# Mutating a minibinder against an HPr family phosphocarrier protein

The target is an HPr family phosphocarrier protein from Planctomycetia.

Target sequence: MVSGDAYQEDEVPGQVKGGDMARRSETRKVTVAHAPGLHARPCLAIVNTVRRFQSEVTICNGDKVANAAEILEIMSLGVPQGTEVTLHAKGPDALEAIDTLEKLFVDNFGFES

Starting minibinder: SDEDEEIIDIIISSIEKLIERAAKGRDVEEEFDLILELFDQLIEDADNEKVKEALQELKDVFIDIFRRLKQ

Modelled complex:
């Protein structure tokens, strides 16, 4: 089901025009730096973050795919510390959603320890 | 608190989805195990003893509901 086409990306910083903003698709690789991996609290943070956006977001770990709005799906990915996962966002605010999610991973899900 | 309410809402939503899937005859053993793991991690992570007790009580209620669904 995944398209294998490596086609050029229409990427123009600061200028997004055309009638397909609602169908923007963004992909980003992030690393789970949290010591226990994607445990309950990181998963909660991801779900709460995704729910603020109109875009659909999925998280991929190899062949496993999770809807990022579904906490049990994220937990079932079995992502340990140090694992790189791929984020896919599709929708009218896909870029903002994926940027916010990337920051969440970089900021270690808001944890102070 | 607002964070506690968000956590409870997500737990309840997960339980509701499990119940709905079980009512449709789907195998929900994996979801059951994941919800138990969610409870265990949240209980371990809680600093407040009253919150820990509340989560344990909710977990016990969830287990009882699931056993009744399996009958």
């Amino acid at each position: 089901m995944v398209s294998g086409d490596a086609y050029q990306e229409d990427e123009v910083p600061g200028q997004v025009k055309g009638g397909d903003m609602a169908r923007r698709s963004e992909t980003r690789k992030v690393t789970v730096a949290h010591a226990p991996g994607l445990h309950a609290r990181p998963c909660l943070a991801i779900v709460n973050t995704v729910r603020r956006f109109q875009s659909e977001v999925t998280i991929c770990n190899g062949d496993k795919v999770a809807n990022a709005a579904e906490i049990l799906e994220i937990m079932s990915l079995g992502v340990p510390q140090g694992t790189e996962v791929t984020l896919h966002a599709k929708g009218p605010d896909a870029l903002e959603a994926i940027d916010t999610l990337e920051k969440l991973f970089v900021d270690n899900f808001g944890f102070e320890s | 608190s607002d964070e506690d309410e968000e956590i409870i809402d997500i737990i309840i939503s997960s339980i509701e989805k499990l119940i709905e899937r079980a009512a449709k005859g789907r195998d929900v053993e994996e979801e059951f195990d994941l919800i138990l793991e969610l409870f265990d991690q949240l209980i371990e992570d809680a600093d407040n003893e009253k919150v820990k007790e509340a989560l344990q009580e909710l977990k016990d209620v969830f287990i009882d509901i699931f056993r009744r669904l399996k009958q």

All structures here are modeled, so every effect on binding is a prediction rather than a measurement.

## 1. Glu6Lys and Leu38Phe

Mutating the binder with Glu6Lys and Leu38Phe gives a variant that is inferior to the start by the score. Originally, Glu6 hydrogen-bonds to target Asn48, and Leu38 nestles against target Ala40, Ile71 and Met75. The variant cannot be placed reliably, so the charge reversal and the bulkier ring are both suspects.

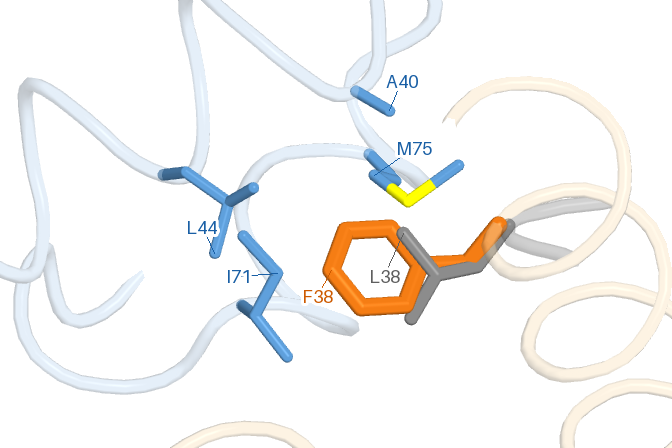
Leu38Phe near target Ala40, Leu44, Ile71 and Met75, with the old side chain gray, the new one orange and the target's residues blue. Each close-up shows one of several predicted models, with close polar atoms joined by dashes; some don't hold up in repeat predictions, and the text doesn't count them.

## 2. Lys17Gln and Glu37Asp

The predicted effect of Lys17Gln with Glu37Asp is negative. On the first helix, Gln17 trades a salt bridge with target Glu70 for a neutral hydrogen bond. On the second, Asp37 appears too short to lie against target Met75 as glutamate does. The starting sequence remains the best design so far.

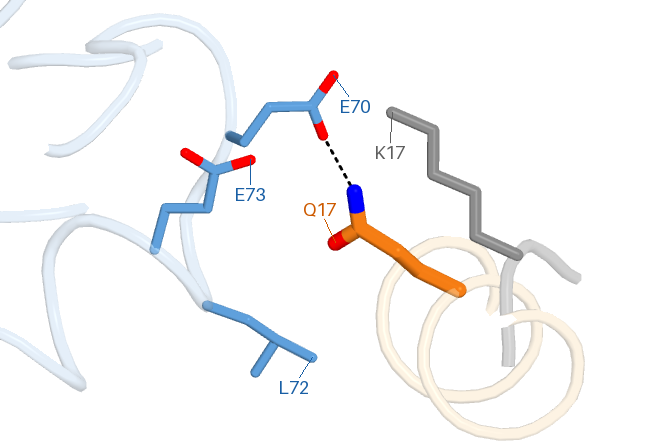
Lys17Gln with target Glu70, Leu72 and Glu73.

## 3. Ser13Glu and Val51Leu

With Ser13Glu and Val51Leu, the binder is more likely to bind, by the model. Ser13 has no lasting partner, whereas glutamate brings the length and charge for a salt bridge with target Arg51. The binder's own position 51, on the third helix, engages the target with neither side chain, so the bridge is the likelier explanation. Both mutations are carried forward.

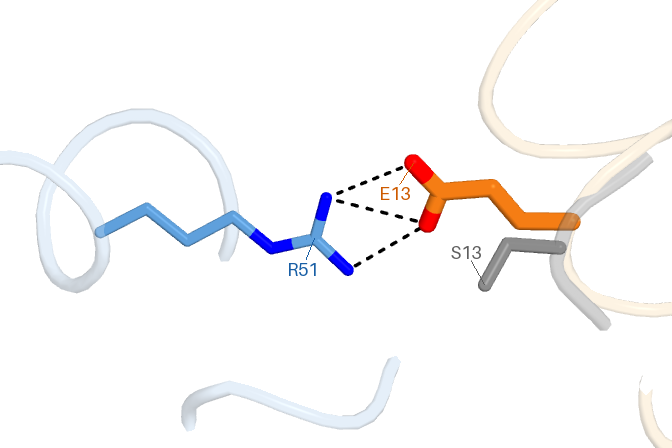
Ser13Glu beside target Arg51.

## 4. Ser14Asn and Glu37Lys

Combining Ser14Asn and Glu37Lys is predicted to be helpful, and this becomes the best design so far. Asn14 touches target Leu72 as serine does, and Lys37 preserves the contact with target Met75, plausibly through its long aliphatic stem. Elsewhere, binder Glu3 gains a salt bridge with target Arg41. The contacts do not reveal which mutation matters more.

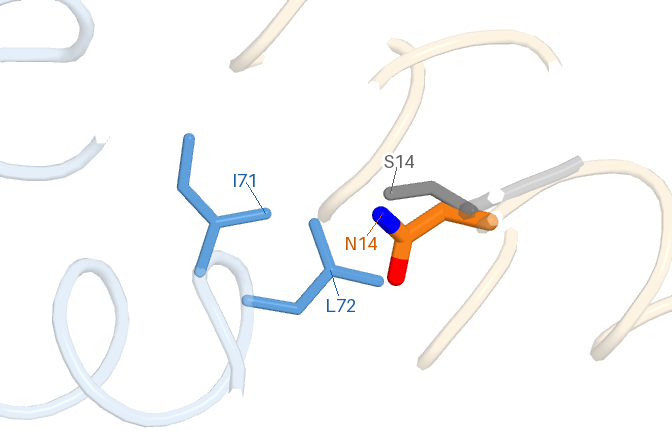
Ser14Asn next to target Ile71 and Leu72.

## 5. Ile10Lys and Lys37Tyr

The variant carrying Ile10Lys and Lys37Tyr is far inferior by the score. Ile10 ordinarily rests on target Leu44 and Ile71, and Lys37 on target Met75, but no trustworthy complex emerges for the variant. Putting a charge against that hydrophobic patch is probably costly, though the tyrosine may contribute.

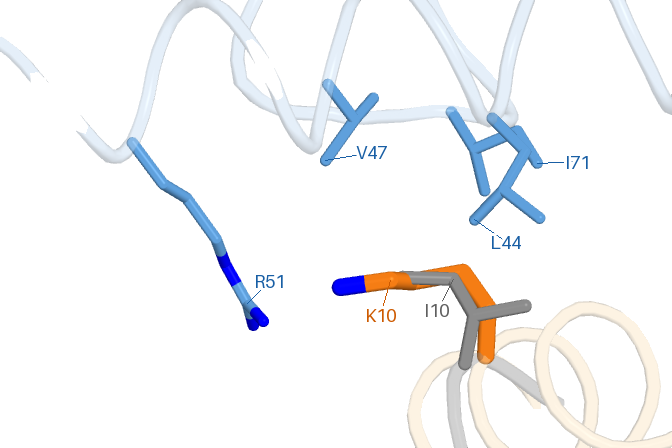
Ile10Lys among target Leu44, Val47, Arg51 and Ile71.

## 6. Ile10Thr and Lys37Gln

Ile10Thr with Lys37Gln leaves the binder less likely to bind, by the model. Threonine is branched like isoleucine but smaller and more polar, and it retains target Ile71 while losing Leu44. Gln37 only grazes target Met75. Thinner hydrophobic contact on both helices could explain the decline.

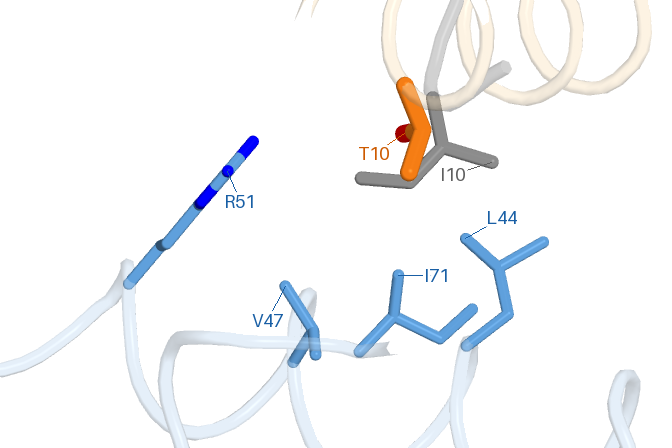
Ile10Thr with target Leu44, Val47, Arg51 and Ile71.

## 7. Glu3Asn and Glu13Gln

Together, Glu3Asn and Glu13Gln are predicted to be harmful. The two glutamates form salt bridges with target Arg41 and Arg51, respectively; Asn3 lets go, and Gln13 merely brushes Arg51. Binder Lys17 no longer sits close to the like-charged Arg51, but that relief apparently does not repay the lost bridges.

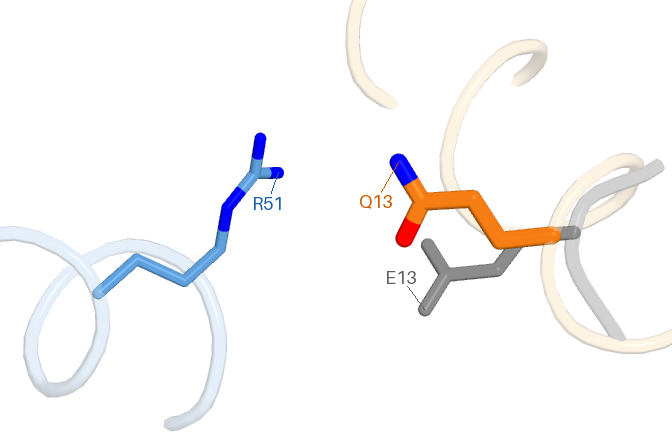
Glu13Gln beside target Arg51.

## 8. Ile35Met and Asp45Leu

For Ile35Met and Asp45Leu, the predicted effect is strongly negative. Met35 still meets target Leu72, but Leu45 gives up aspartate's hydrogen bond to target His39 and its contact with Arg41. Binder Asn14 and Gln41 also lose their packing against target Leu72 and Ala40, respectively. I suspect this polar edge suits a carboxylate better than a hydrocarbon.

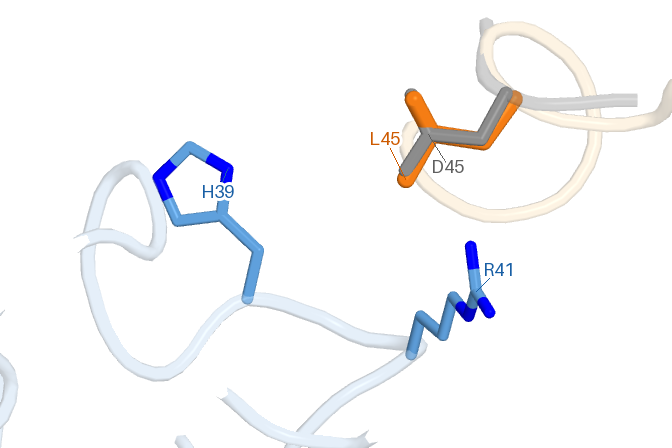
Asp45Leu near target His39 and Arg41.

## 9. Glu3Ile and Ile35Ala

Introducing Glu3Ile and Ile35Ala makes binding much less likely, by the model. Ile3 cannot form the salt bridge with target Arg41. Ala35 still touches target Leu72, but binder Asn14 shifts from Leu72 to Ile71, and binder Ile10 loses Ile71. The smaller side chain may alter how the helices sit, though its effect cannot be separated from the missing bridge.

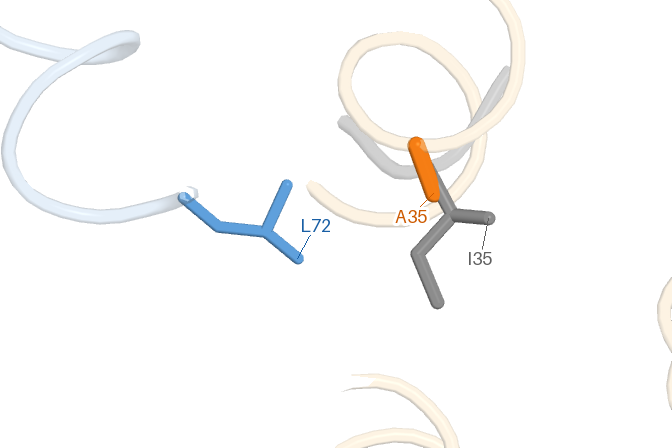
Ile35Ala next to target Leu72.

## 10. Lys17Arg and Gln41Arg

Lys17Arg paired with Gln41Arg is predicted to be very harmful. Lys17 bridges to target Glu70, while Gln41 fits against target His39 and Ala40 and hydrogen-bonds to the Ala40 backbone. With the arginines, the binding mode becomes uncertain. Both positions are near positive target residues, so large cationic groups may be hard to accommodate.

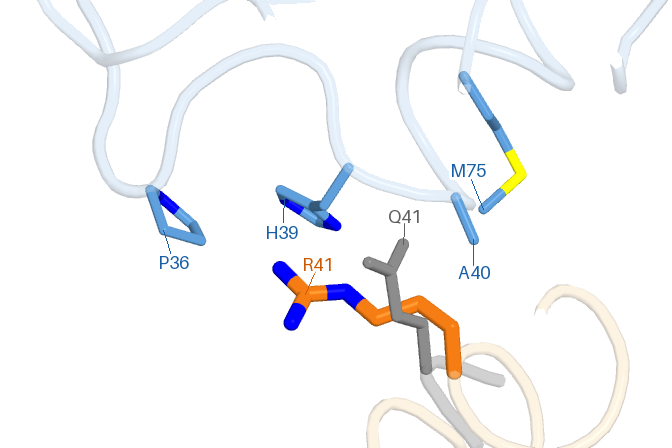
Gln41Arg with target Pro36, His39, Ala40 and Met75.

## 11. Lys37Phe and Leu42Glu

By the score, Lys37Phe with Leu42Glu is markedly inferior to the best design so far. Phe37 maintains contact with target Met75. Glu42 leaves target Ala40 for a salt bridge with Arg41, which binder Asp45 stops touching. Binder Ile10 also picks up target Val47, yet these gains apparently cannot offset the losses, perhaps because position 42 needs to be hydrophobic.

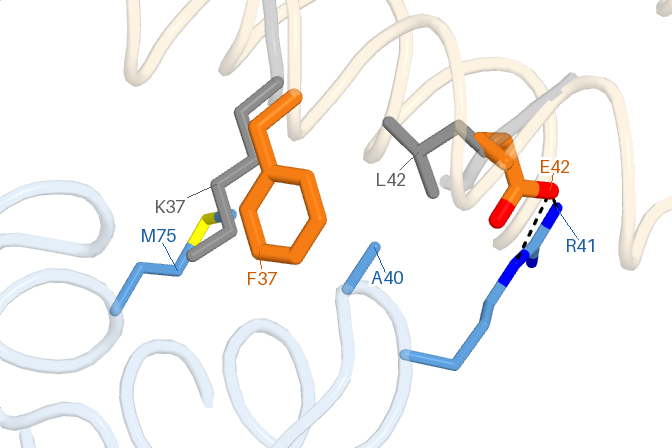
Leu42Glu and Lys37Phe with target Ala40, Arg41 and Met75.

## 12. Glu6Asn and Leu42Arg

The predicted effect of Glu6Asn and Leu42Arg is again strongly negative. The original residues contact target Asn48 and Ala40, respectively, and the variant finds no dependable placement. Asparagine may be too short for the hydrogen bond, while arginine would bring positive charge toward target Arg41.

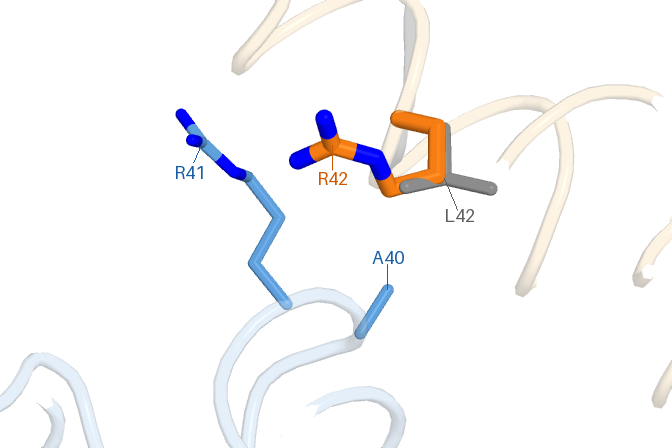
Leu42Arg near target Ala40 and Arg41, with the variant laid onto the earlier design's pose.

## 13. Ile7Tyr and Leu34Val

Ile7Tyr with Leu34Val is predicted to be harmless, with no clear benefit, and is not kept. Where Ile7 only skims target Leu44, tyrosine spreads across Arg41, Leu44, Ala45 and Asn48. Val34 holds target Leu72 and exchanges Ser76 for Met75. Binder Asp4 takes over the Arg41 salt bridge from Glu3, and Asn14 loses target Leu72, so gains and losses may cancel.

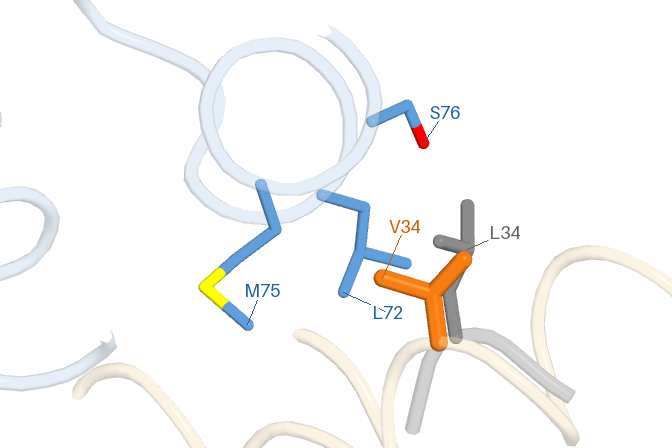
Leu34Val with target Leu72, Met75 and Ser76.

## 14. Glu6Gln and Asn14Tyr

The model rates the Glu6Gln and Asn14Tyr variant as far less likely to bind. Gln6 preserves the hydrogen bond to target Asn48. Tyr14 keeps target Leu72, leans on Ile71, and adds hydrogen bonds to Glu70 and the Ile71 backbone. These richer contacts do not explain the drop; crowding by the ring or the lost negative charge might.

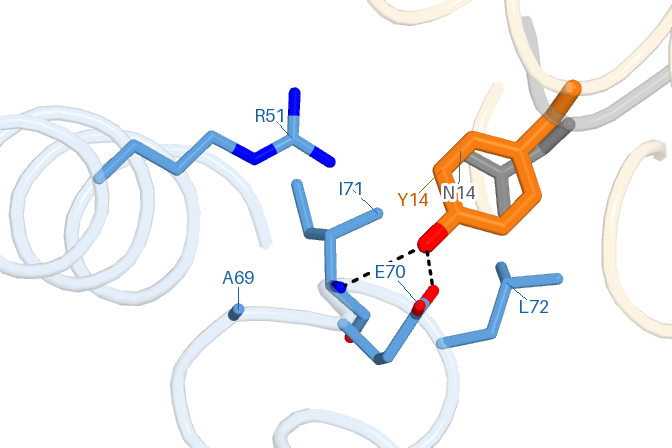
Asn14Tyr among target Arg51, Ala69, Glu70, Ile71 and Leu72.

## 15. Glu31Lys and Glu44Asp

The predicted effect of Glu31Lys and Glu44Asp is neutral, and neither is carried forward. Position 31 only grazes target Leu72 with either charge, and Asp44 loses a faint contact with target His39. Such peripheral positions seem to contribute little.

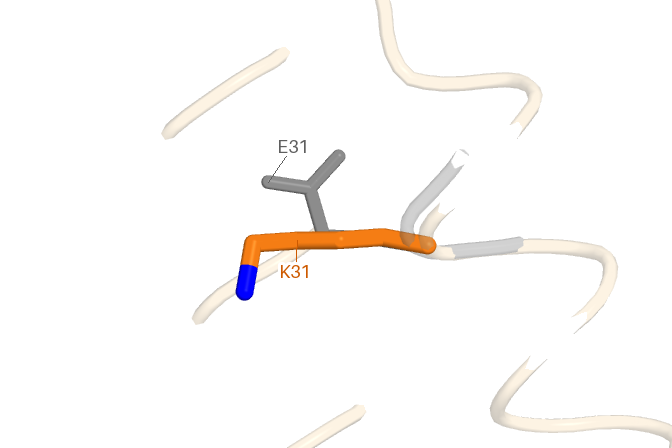
Glu31Lys, with no target residue close enough to be drawn.

## 16. Leu42Phe and Ala46Ser

The variant with Leu42Phe and Ala46Ser is superior by the score and becomes the best design so far. Leucine reaches only target Ala40, whereas the phenyl ring also covers Arg41 and Leu44. Position 46 lies in a loop and has no persistent target partner before or after. The broader nonpolar contact is the probable cause, although it is not tested alone.

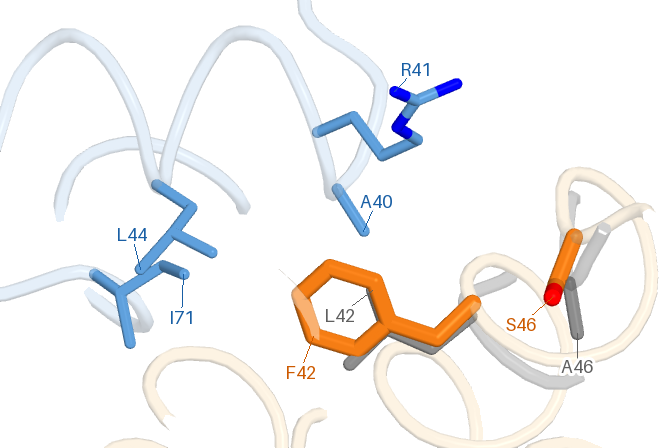
Leu42Phe and Ala46Ser with target Ala40, Arg41, Leu44 and Ile71.

## 17. Glu6Gln and Ile10Trp

Adding Glu6Gln and Ile10Trp is predicted to be highly harmful. Gln6 again keeps its bond to target Asn48. Trp10 retains target Leu44 but abandons Ile71 for Val47 and Arg51, while binder Lys37 and Asp45 lose their packing against target Met75 and Arg41, respectively. The indole may be too large, but both variants containing Glu6Gln fare badly, so it could share responsibility.

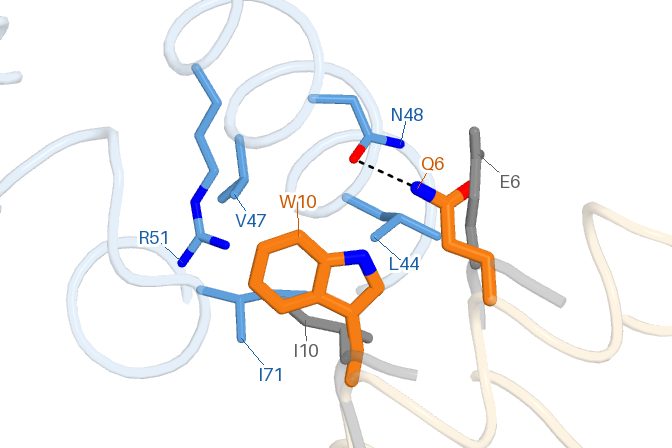
Ile10Trp and Glu6Gln with target Leu44, Val47, Asn48, Arg51 and Ile71.

## The final design

Variant 16 is the overall best, with a confidently modeled interface and a far better predicted chance of binding than the start. It carries Ser13Glu, Ser14Asn, Glu37Lys, Leu42Phe, Ala46Ser and Val51Leu.

Final sequence: SDEDEEIIDIIIENIEKLIERAAKGRDVEEEFDLILKLFDQFIEDSDNEKLKEALQELKDVFIDIFRRLKQ

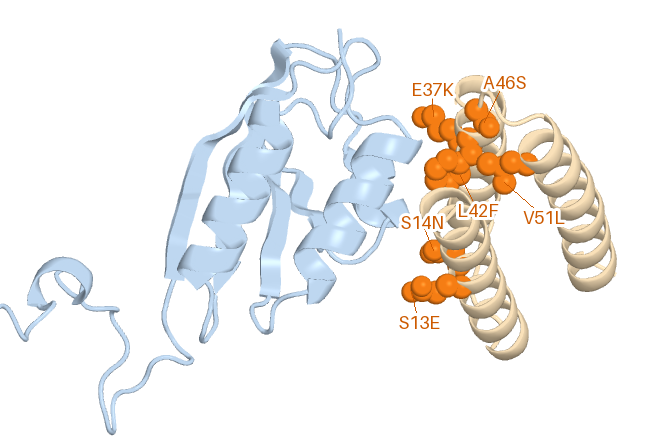
The whole final complex, with the target pale blue, the binder pale orange and side chains that differ from the start as orange spheres.

## What this target wants from a binder

The predictions favor a hydrophobic center covering target Ala40, Leu44, Ile71, Leu72 and Met75. The binder supplies it with aliphatic Ile10, Leu34, Ile35 and Leu38 and aromatic Phe42, flanked by compact Asn14 and the long stem of Lys37.

Around that center, they favor matched polar partners: binder Glu3 and Glu13 for target Arg41 and Arg51, Lys17 for target Glu70, Glu6 for target Asn48, and Gln41 and Asp45 for target His39, with Gln41 also bonding to the Ala40 backbone.

Because mutations come in pairs, individual preferences remain inferences. Still, the models argue against charge at binder positions 10 and 42, large rings at 10 and 14, shrinking 10 or 35, and removing the acids at 3, 6, 13 and 45. Extra contacts are not enough on their own, and seem most useful when the existing interface stays intact.